# Fitting a nanobody to the charged helices of a Rap1a domain

How does a binder hold on to a surface that water already suits so well? The site in question, on a Rap1a immunity protein domain-containing protein from Rhizobium, is mostly helical, with acidic and basic side chains scattered around a few aromatic rings. Covering such groups strips away their water, and a binder has to repay that cost with contacts of its own.

The target sequence was: MGPVMAILLLVGAVPVQAQQSDIWRMSNQQLLEALKGDAAPEITNPELRRQISYERGAAYVAGVADATDGKTWCIEGGVLIHELTDRVFSHLQTLAPEALPQNAAISVSAALSKSFPCKEK

The starting nanobody was: QVQLVESGGGLVQAGGSLRLSCAASGFTFSNYGMGWYRQAPGKQRELVAAIYSDGVTNYADFVEGRFTISRGNAKNTVYLQMNSLSVEDTAVYYCATRLRRGGSRPDTYWGQGTQVTVSS

Predicted structure:
Amino acid sequence: MGPVMAILLLVGAVPVQAQQSDIWRMSNQQLLEALKGDAAPEITNPELRRQISYERGAAYVAGVADATDGKTWCIEGGVLIHELTDRVFSHLQTLAPEALPQNAAISVSAALSKSFPCKEK
Amino acid sequence: QVQLVESGGGLVQAGGSLRLSCAASGFTFSNYGMGWYRQAPGKQRELVAAIYSDGVTNYADFVEGRFTISRGNAKNTVYLQMNSLSVEDTAVYYCATRLRRGGSRPDTYWGQGTQVTVSS
Repeated sequence: MGPVMAILLLVGAVPVQAQQSDIWRMSNQQLLEALKGDAAPEITNPELRRQISYERGAAYVAGVADATDGKTWCIEGGVLIHELTDRVFSHLQTLAPEALPQNAAISVSAALSKSFPCKEK
Repeated sequence: QVQLVESGGGLVQAGGSLRLSCAASGFTFSNYGMGWYRQAPGKQRELVAAIYSDGVTNYADFVEGRFTISRGNAKNTVYLQMNSLSVEDTAVYYCATRLRRGGSRPDTYWGQGTQVTVSS
């Protein structure tokens, strides 16, 4: 939140503190932090924090994958969730800074479609 | 022990080319994706390119078609062919992979880096 306004226009700004992230409505930046192990500051044990952070990101990826399975991405055999999260993680790291505030679900779907395109007859 | 050893860096004039190599050991190379990252002084490390076990690739937008990542599974080596280099490509380049060792969470393993310096 807080995109740089065009010099000509100010749109209503939301206080940074008021935009508490939700696990189900993530920006690209938030998902990237989760998959890095950097999201879960409430967990004091460092190893547990990194694990919980990753699991939150992985669950988000799994949800998008499940909803779009066979529609925007396709695979003929099984795939482990970690194979999906690696593709997503790399994709998020290619994004320009201007894309980081955008919704992560679009990026997850794009990453999966690139790696696992659906075949045509 | 996981080891990633980069080579091929050096000094090159703008417009020139370099080929980076990363020799990998300590894991089953052909089963894992590999990546090249770079870090310029005062900047955060950023992904340049990734190649997965099935050969699918991903490039940062700033690459703009100038670089090509490839892998030689028989040699346990990942490559980065860098063409049309500019001063802005000056950085330490790192090879990386994400592995699961002893848990469900993947960790990133890094090489020590190789310096690429592009002079005008």

All structures and binding outcomes here were computed, not measured. Residues are numbered sequentially along each chain, without an antibody numbering scheme. Each mutant was made from, and compared with, the best design up to that point, the current lead.

## The helix face from H82 to S90

The series began with R98T in the binder's CDR3, where the arginine formed a salt bridge with target D86 and lay against F89. This mutation was predicted to destabilize the complex. No reliable pose emerged for the mutant, but threonine was probably too short to replace either contact.

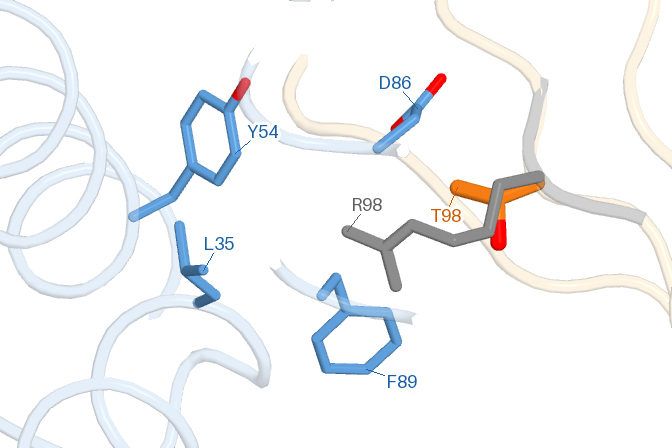
R98T, overlaid on the earlier design's pose, with the old side chain gray, the new one orange and target L35, Y54, D86 and F89 blue. These views use one predicted model apiece and draw its polar contacts as dashes; the discussion ignores those that don't recur across predictions.

R98I exchanged the same partner of target D86 and F89 for a hydrophobic side chain. The predicted complex was less stable than with the current lead, and its geometry was uncertain. Hydrophobicity apparently could not substitute for the reach and charge of arginine.

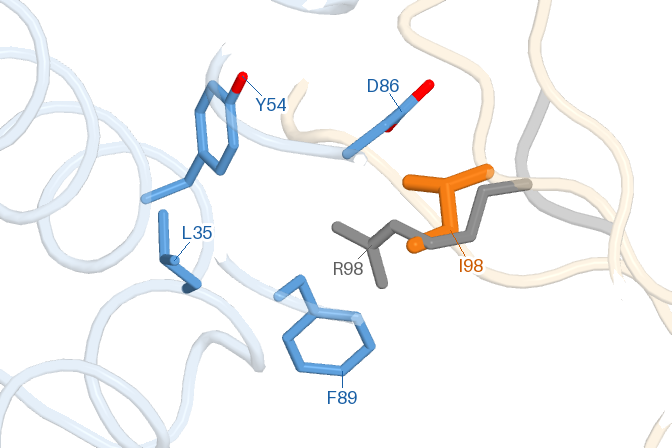
R98I beside target L35, Y54, D86 and F89.

In CDR2, Y52T replaced a tyrosine that rested on target R87 and S90 and hydrogen bonded to S90. The prediction was a destabilized complex. The mutant could not be placed with confidence, though a side chain this short would plausibly leave a gap over R87.

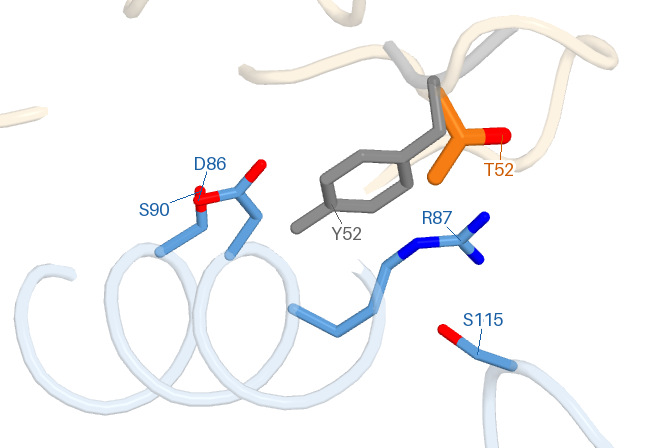
Y52T, overlaid on the earlier design's pose, with target D86, R87, S90 and S115.

R100I changed a CDR3 arginine that hydrogen bonded to target Y54 and H82 and packed against H82. It was predicted to stabilize the complex greatly, and this mutant became the current lead. Isoleucine kept the H82 packing without either hydrogen bond, and binder Y32 joined it against that histidine. The arginine's bonds may never have repaid the cost of partly burying its charge.

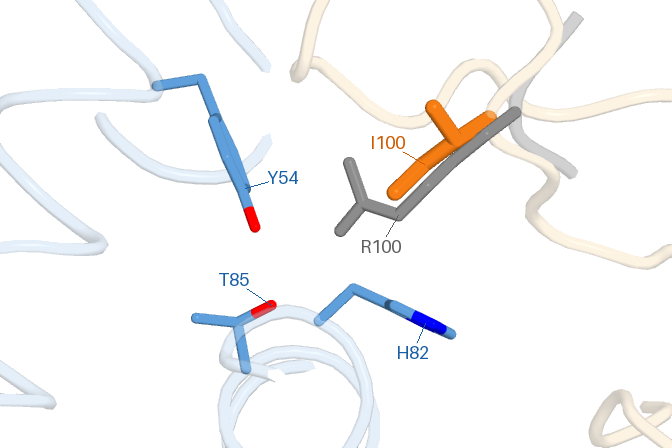
R100I among target Y54, H82 and T85.

Y52D put a carboxylate where the binder's tyrosine met target R87 and S90. A large destabilization was predicted, with no dependable pose. An acid near R87 sounds attractive, but aspartate likely gave up the packing, and it may also have been repelled by nearby target D86.

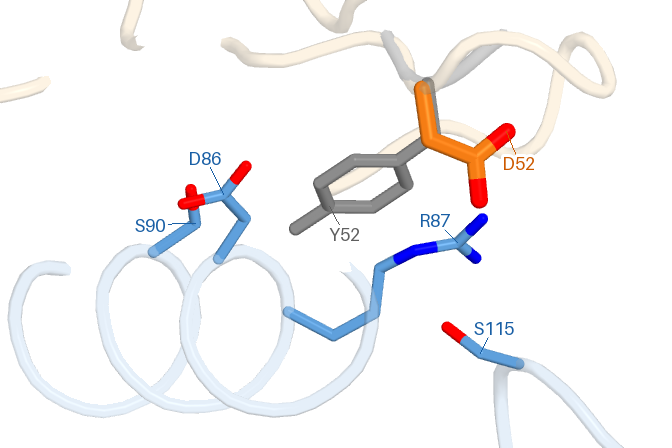
Y52D near target D86, R87, S90 and S115.

## The flanks at R50 and S115

R105E reversed the charge of a CDR3 residue that lay across target R50, Q51 and Y54, close to the like charge of R50. Predicted stability was essentially unchanged, so arginine stayed. Glutamate kept that packing and formed a salt bridge with R50, while a backbone hydrogen bond between binder T57 and target K114 disappeared. Gain and loss may have cancelled, or charge may matter little here.

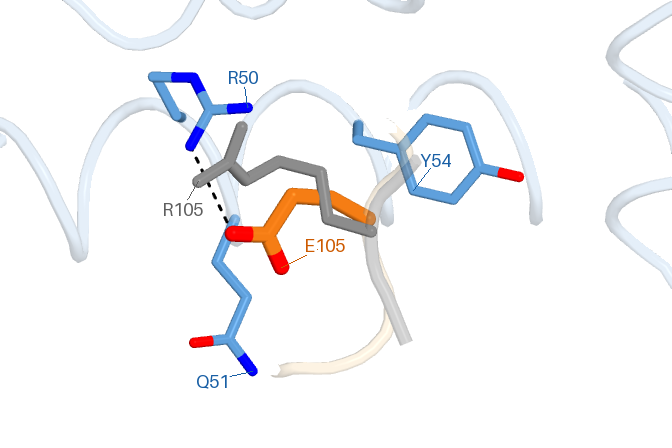
R105E alongside target R50, Q51 and Y54.

V56A trimmed a CDR2 valine that leaned on target S115. The smaller residue was predicted to destabilize the complex. Alanine made no lasting contact with the target, and the bond between binder T57 and target K114 was lost, suggesting that valine's bulk helped seat this stretch of the loop.

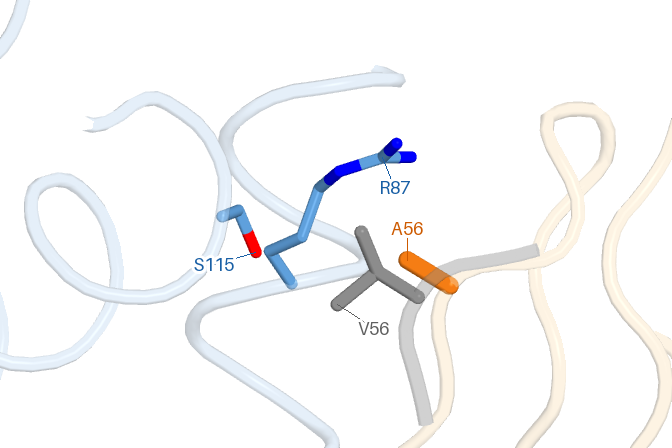
V56A with target R87 and S115.

## Around D86 and R87

R98P removed the binder arginine that, in the current lead, paired with target D86, touched F89 and hydrogen bonded to the backbone of L35. The complex was predicted to be far less stable, and no trustworthy pose was found. Proline cannot supply arginine's polar contacts, and its constrained backbone may also have distorted the base of CDR3.

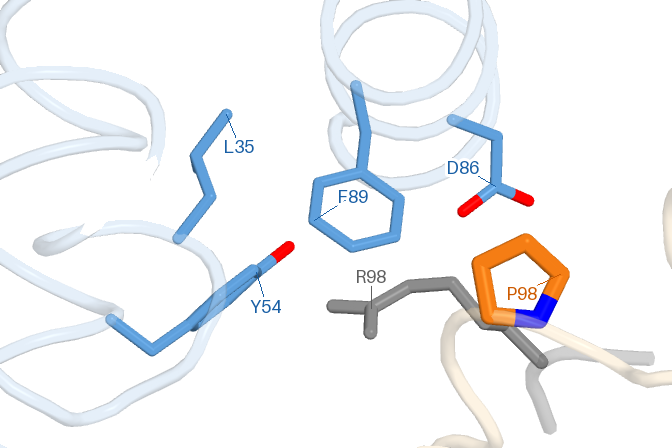
R98P next to target L35, Y54, D86 and F89.

Y52F took just the hydroxyl from the binder tyrosine that lay on target R87 and S90 and hydrogen bonded to the latter. This mutation was predicted to stabilize the complex and was carried forward with R100I. The ring now packed against target D86 and R87, and binder N58 gained hydrogen bonds to the side chain and backbone of target S90, although binder Y32 left target H82. Removing the hydroxyl may have freed S90 for another partner.

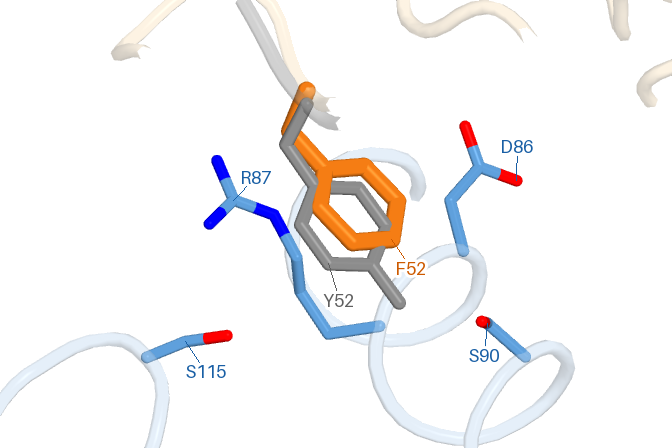
Y52F among target D86, R87, S90 and S115.

## The helix from E47 to Y54

R105Y placed an aromatic ring where the binder's arginine paired with target E47 and touched R50, Q51 and Y54. The predicted effect on stability was neutral, and the current lead stood. Tyrosine packed against all four residues and hydrogen bonded to E47 and R50, perhaps an even trade for the salt bridge.

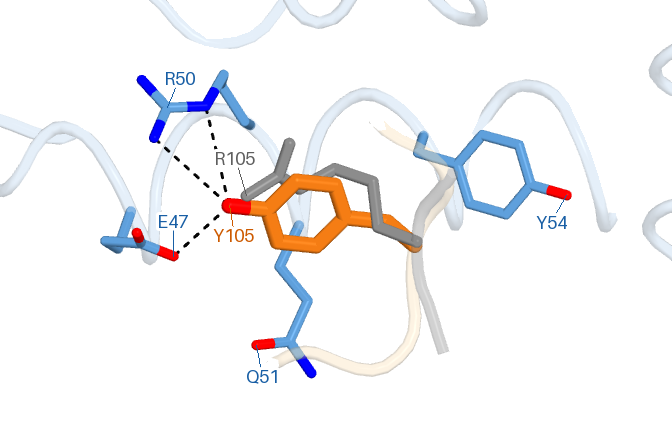
R105Y beside target E47, R50, Q51 and Y54.

R105I offered those same target residues a purely aliphatic neighbor in place of arginine. It was predicted neither to stabilize nor to destabilize the complex appreciably, and was not kept. Isoleucine still lay against R50, Q51 and Y54. Binder D107 gained a salt bridge with R50, while binder S104 lost its hydrogen bond to Q51. The position seemed to accept quite different chemistries that covered the same patch.

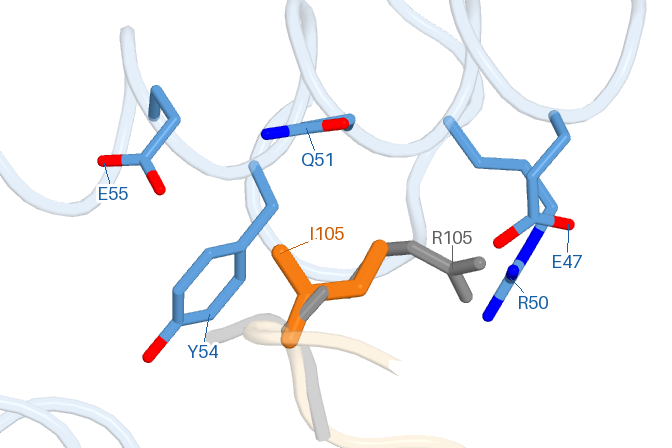
R105I with target E47, R50, Q51, Y54 and E55.

## The surface beneath CDR2

F52Q swapped the binder ring resting on target D86 and R87 for a flexible amide. The computed stability stayed about level, and phenylalanine remained. Glutamine packed against R87 and hydrogen bonded to target S90. Binder N58 traded its bonds to S90 for simple packing, and binder L47 lost contact with that serine. A ring was therefore apparently optional, provided an uncharged side chain could reach R87.

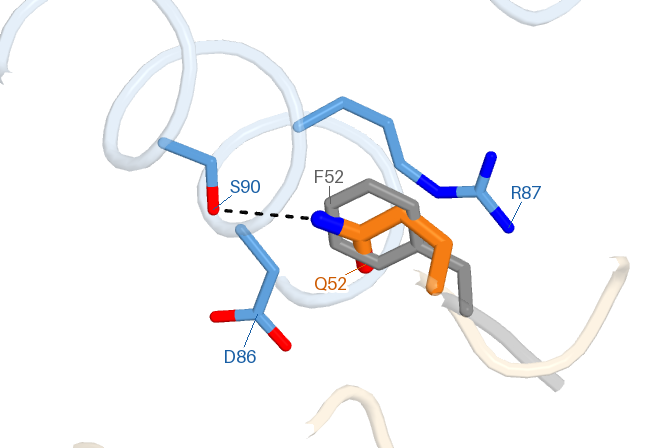
F52Q near target D86, R87 and S90.

V56W enlarged the binder residue lying against target S115, and was predicted to destabilize the complex. Yet tryptophan touched target R87, K114 and S115, binder Y32 returned to target H82, and binder F52 and S53 both picked up target E83. These contacts do not explain the result, though fitting so large a ring might have strained the loop.

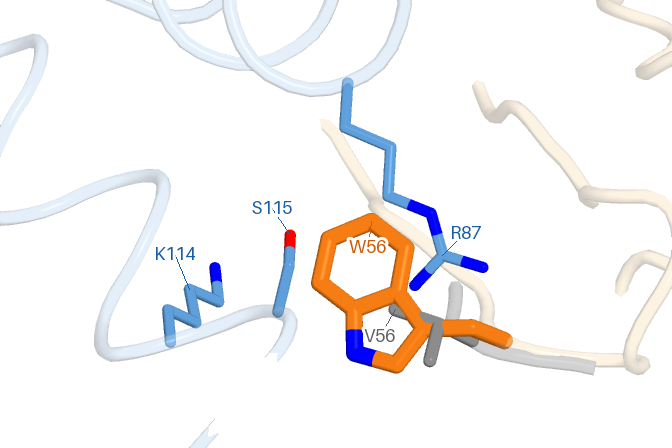
V56W alongside target R87, K114 and S115.

## Where CDR3 and CDR1 meet the helices

S104G removed a CDR3 side chain that hydrogen bonded to target Q51. Predicted stability hardly moved, and serine was retained. Glycine only grazed target Y54, so the lost bond was probably worth little, as is common where water can take a partner's place.

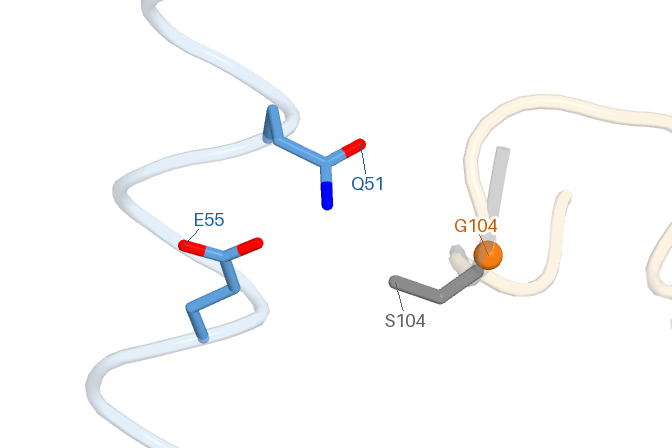
S104G with target Q51 and E55.

I100Y introduced a phenol ring where the binder's isoleucine sat against target H82. The prediction was a more stable complex, making this mutant the current lead. Tyrosine packed against target Y54, H82 and D86 and hydrogen bonded to D86. Binder Y32 regained H82, and binder P106 formed a backbone hydrogen bond with target R50. Meanwhile binder R105 shifted its packing from target Y54 to E47, and binder S104 released target Q51. Tyrosine likely combined broader packing with a polar bond, without arginine's charge.

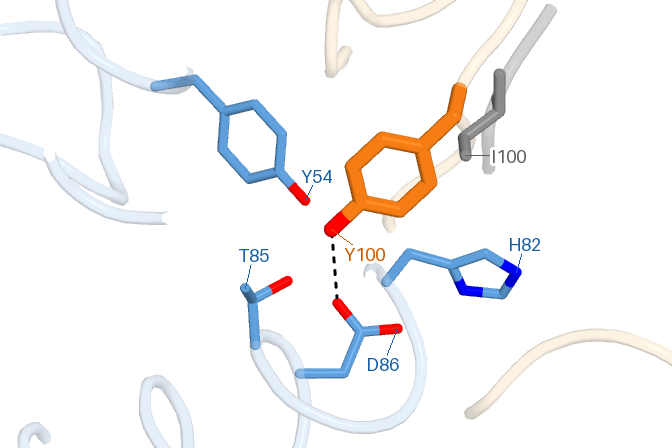
I100Y among target Y54, H82, T85 and D86.

G33A added a methyl group to a CDR1 glycine that had no persistent contact with the target. It was predicted to stabilize the complex and joined the mutations already kept. Alanine only brushed target D86, which hardly accounts for the gain. It may have filled a small void or made the loop less flexible.

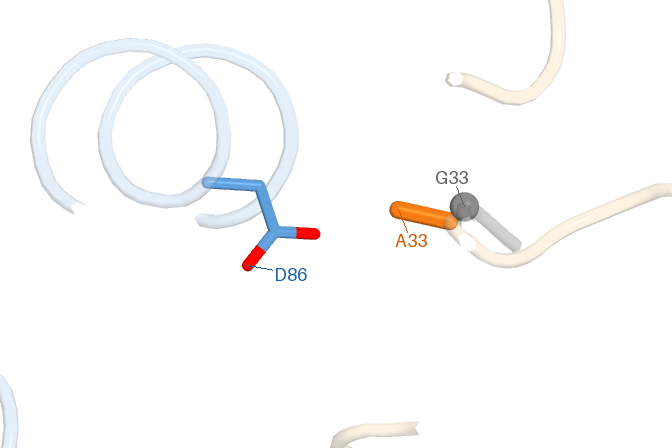
G33A next to target D86.

## The edge at S115

V56I added one carbon to the binder valine touching target S115. The complex was predicted to be about as stable as before, so valine stayed. Isoleucine made the same contact, suggesting that either medium-sized, branched side chain suited the space.

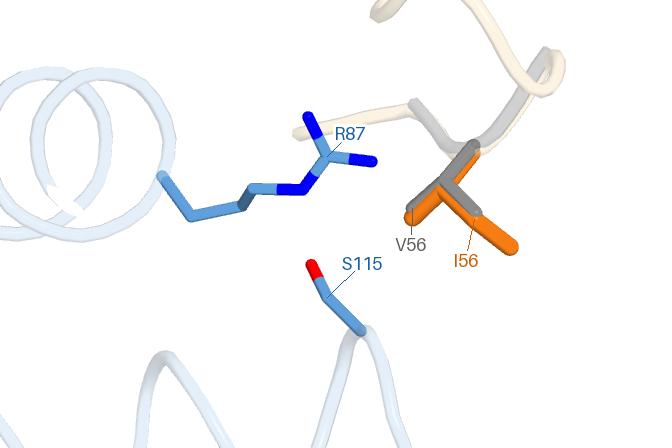
V56I beside target R87 and S115.

## The whole interface

The best design overall carried G33A+Y52F+R100Y relative to the start. Its interface was modelled with confidence, and together these mutations were predicted to stabilize the complex greatly.

Its sequence was: QVQLVESGGGLVQAGGSLRLSCAASGFTFSNYAMGWYRQAPGKQRELVAAIFSDGVTNYADFVEGRFTISRGNAKNTVYLQMNSLSVEDTAVYYCATRLYRGGSRPDTYWGQGTQVTVSS

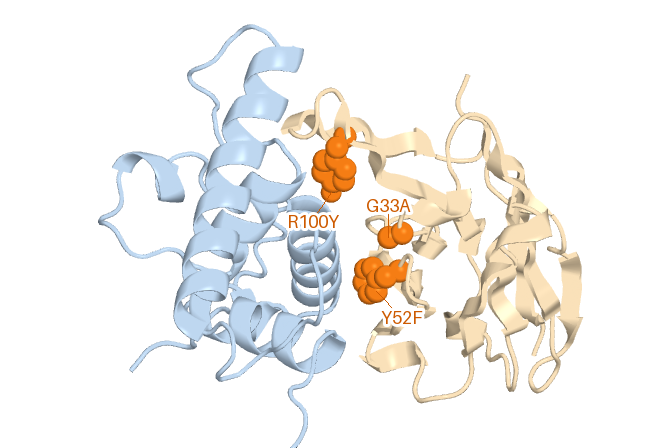
The whole final complex, with the target pale blue, the binder pale orange and the side chains of G33A+Y52F+R100Y as orange spheres.

So what did this target want from a binder? The predictions favored a close fit along the target helix from H82 to S90. At binder position 100 they preferred an uncharged side chain against target H82, best of all a tyrosine that also reached Y54 and D86. At binder position 52 they favored phenylalanine or glutamine against target R87, and disfavored short threonine and especially aspartate. At binder position 98, arginine outperformed threonine, isoleucine and, by a wide margin, proline. In the final model it touched target F89 and bonded to the L35 backbone without the earlier D86 salt bridge, so its reach may have mattered as much as its charge.

Around that core, the predictions favored alanine over glycine at binder position 33, and valine or isoleucine at 56, where both alanine and tryptophan were best avoided. Binder Y37, L47 and D54 also contacted the target, but were never varied. Binder positions 104 and 105 tolerated every mutation tried, and even a new salt bridge there brought no predicted gain.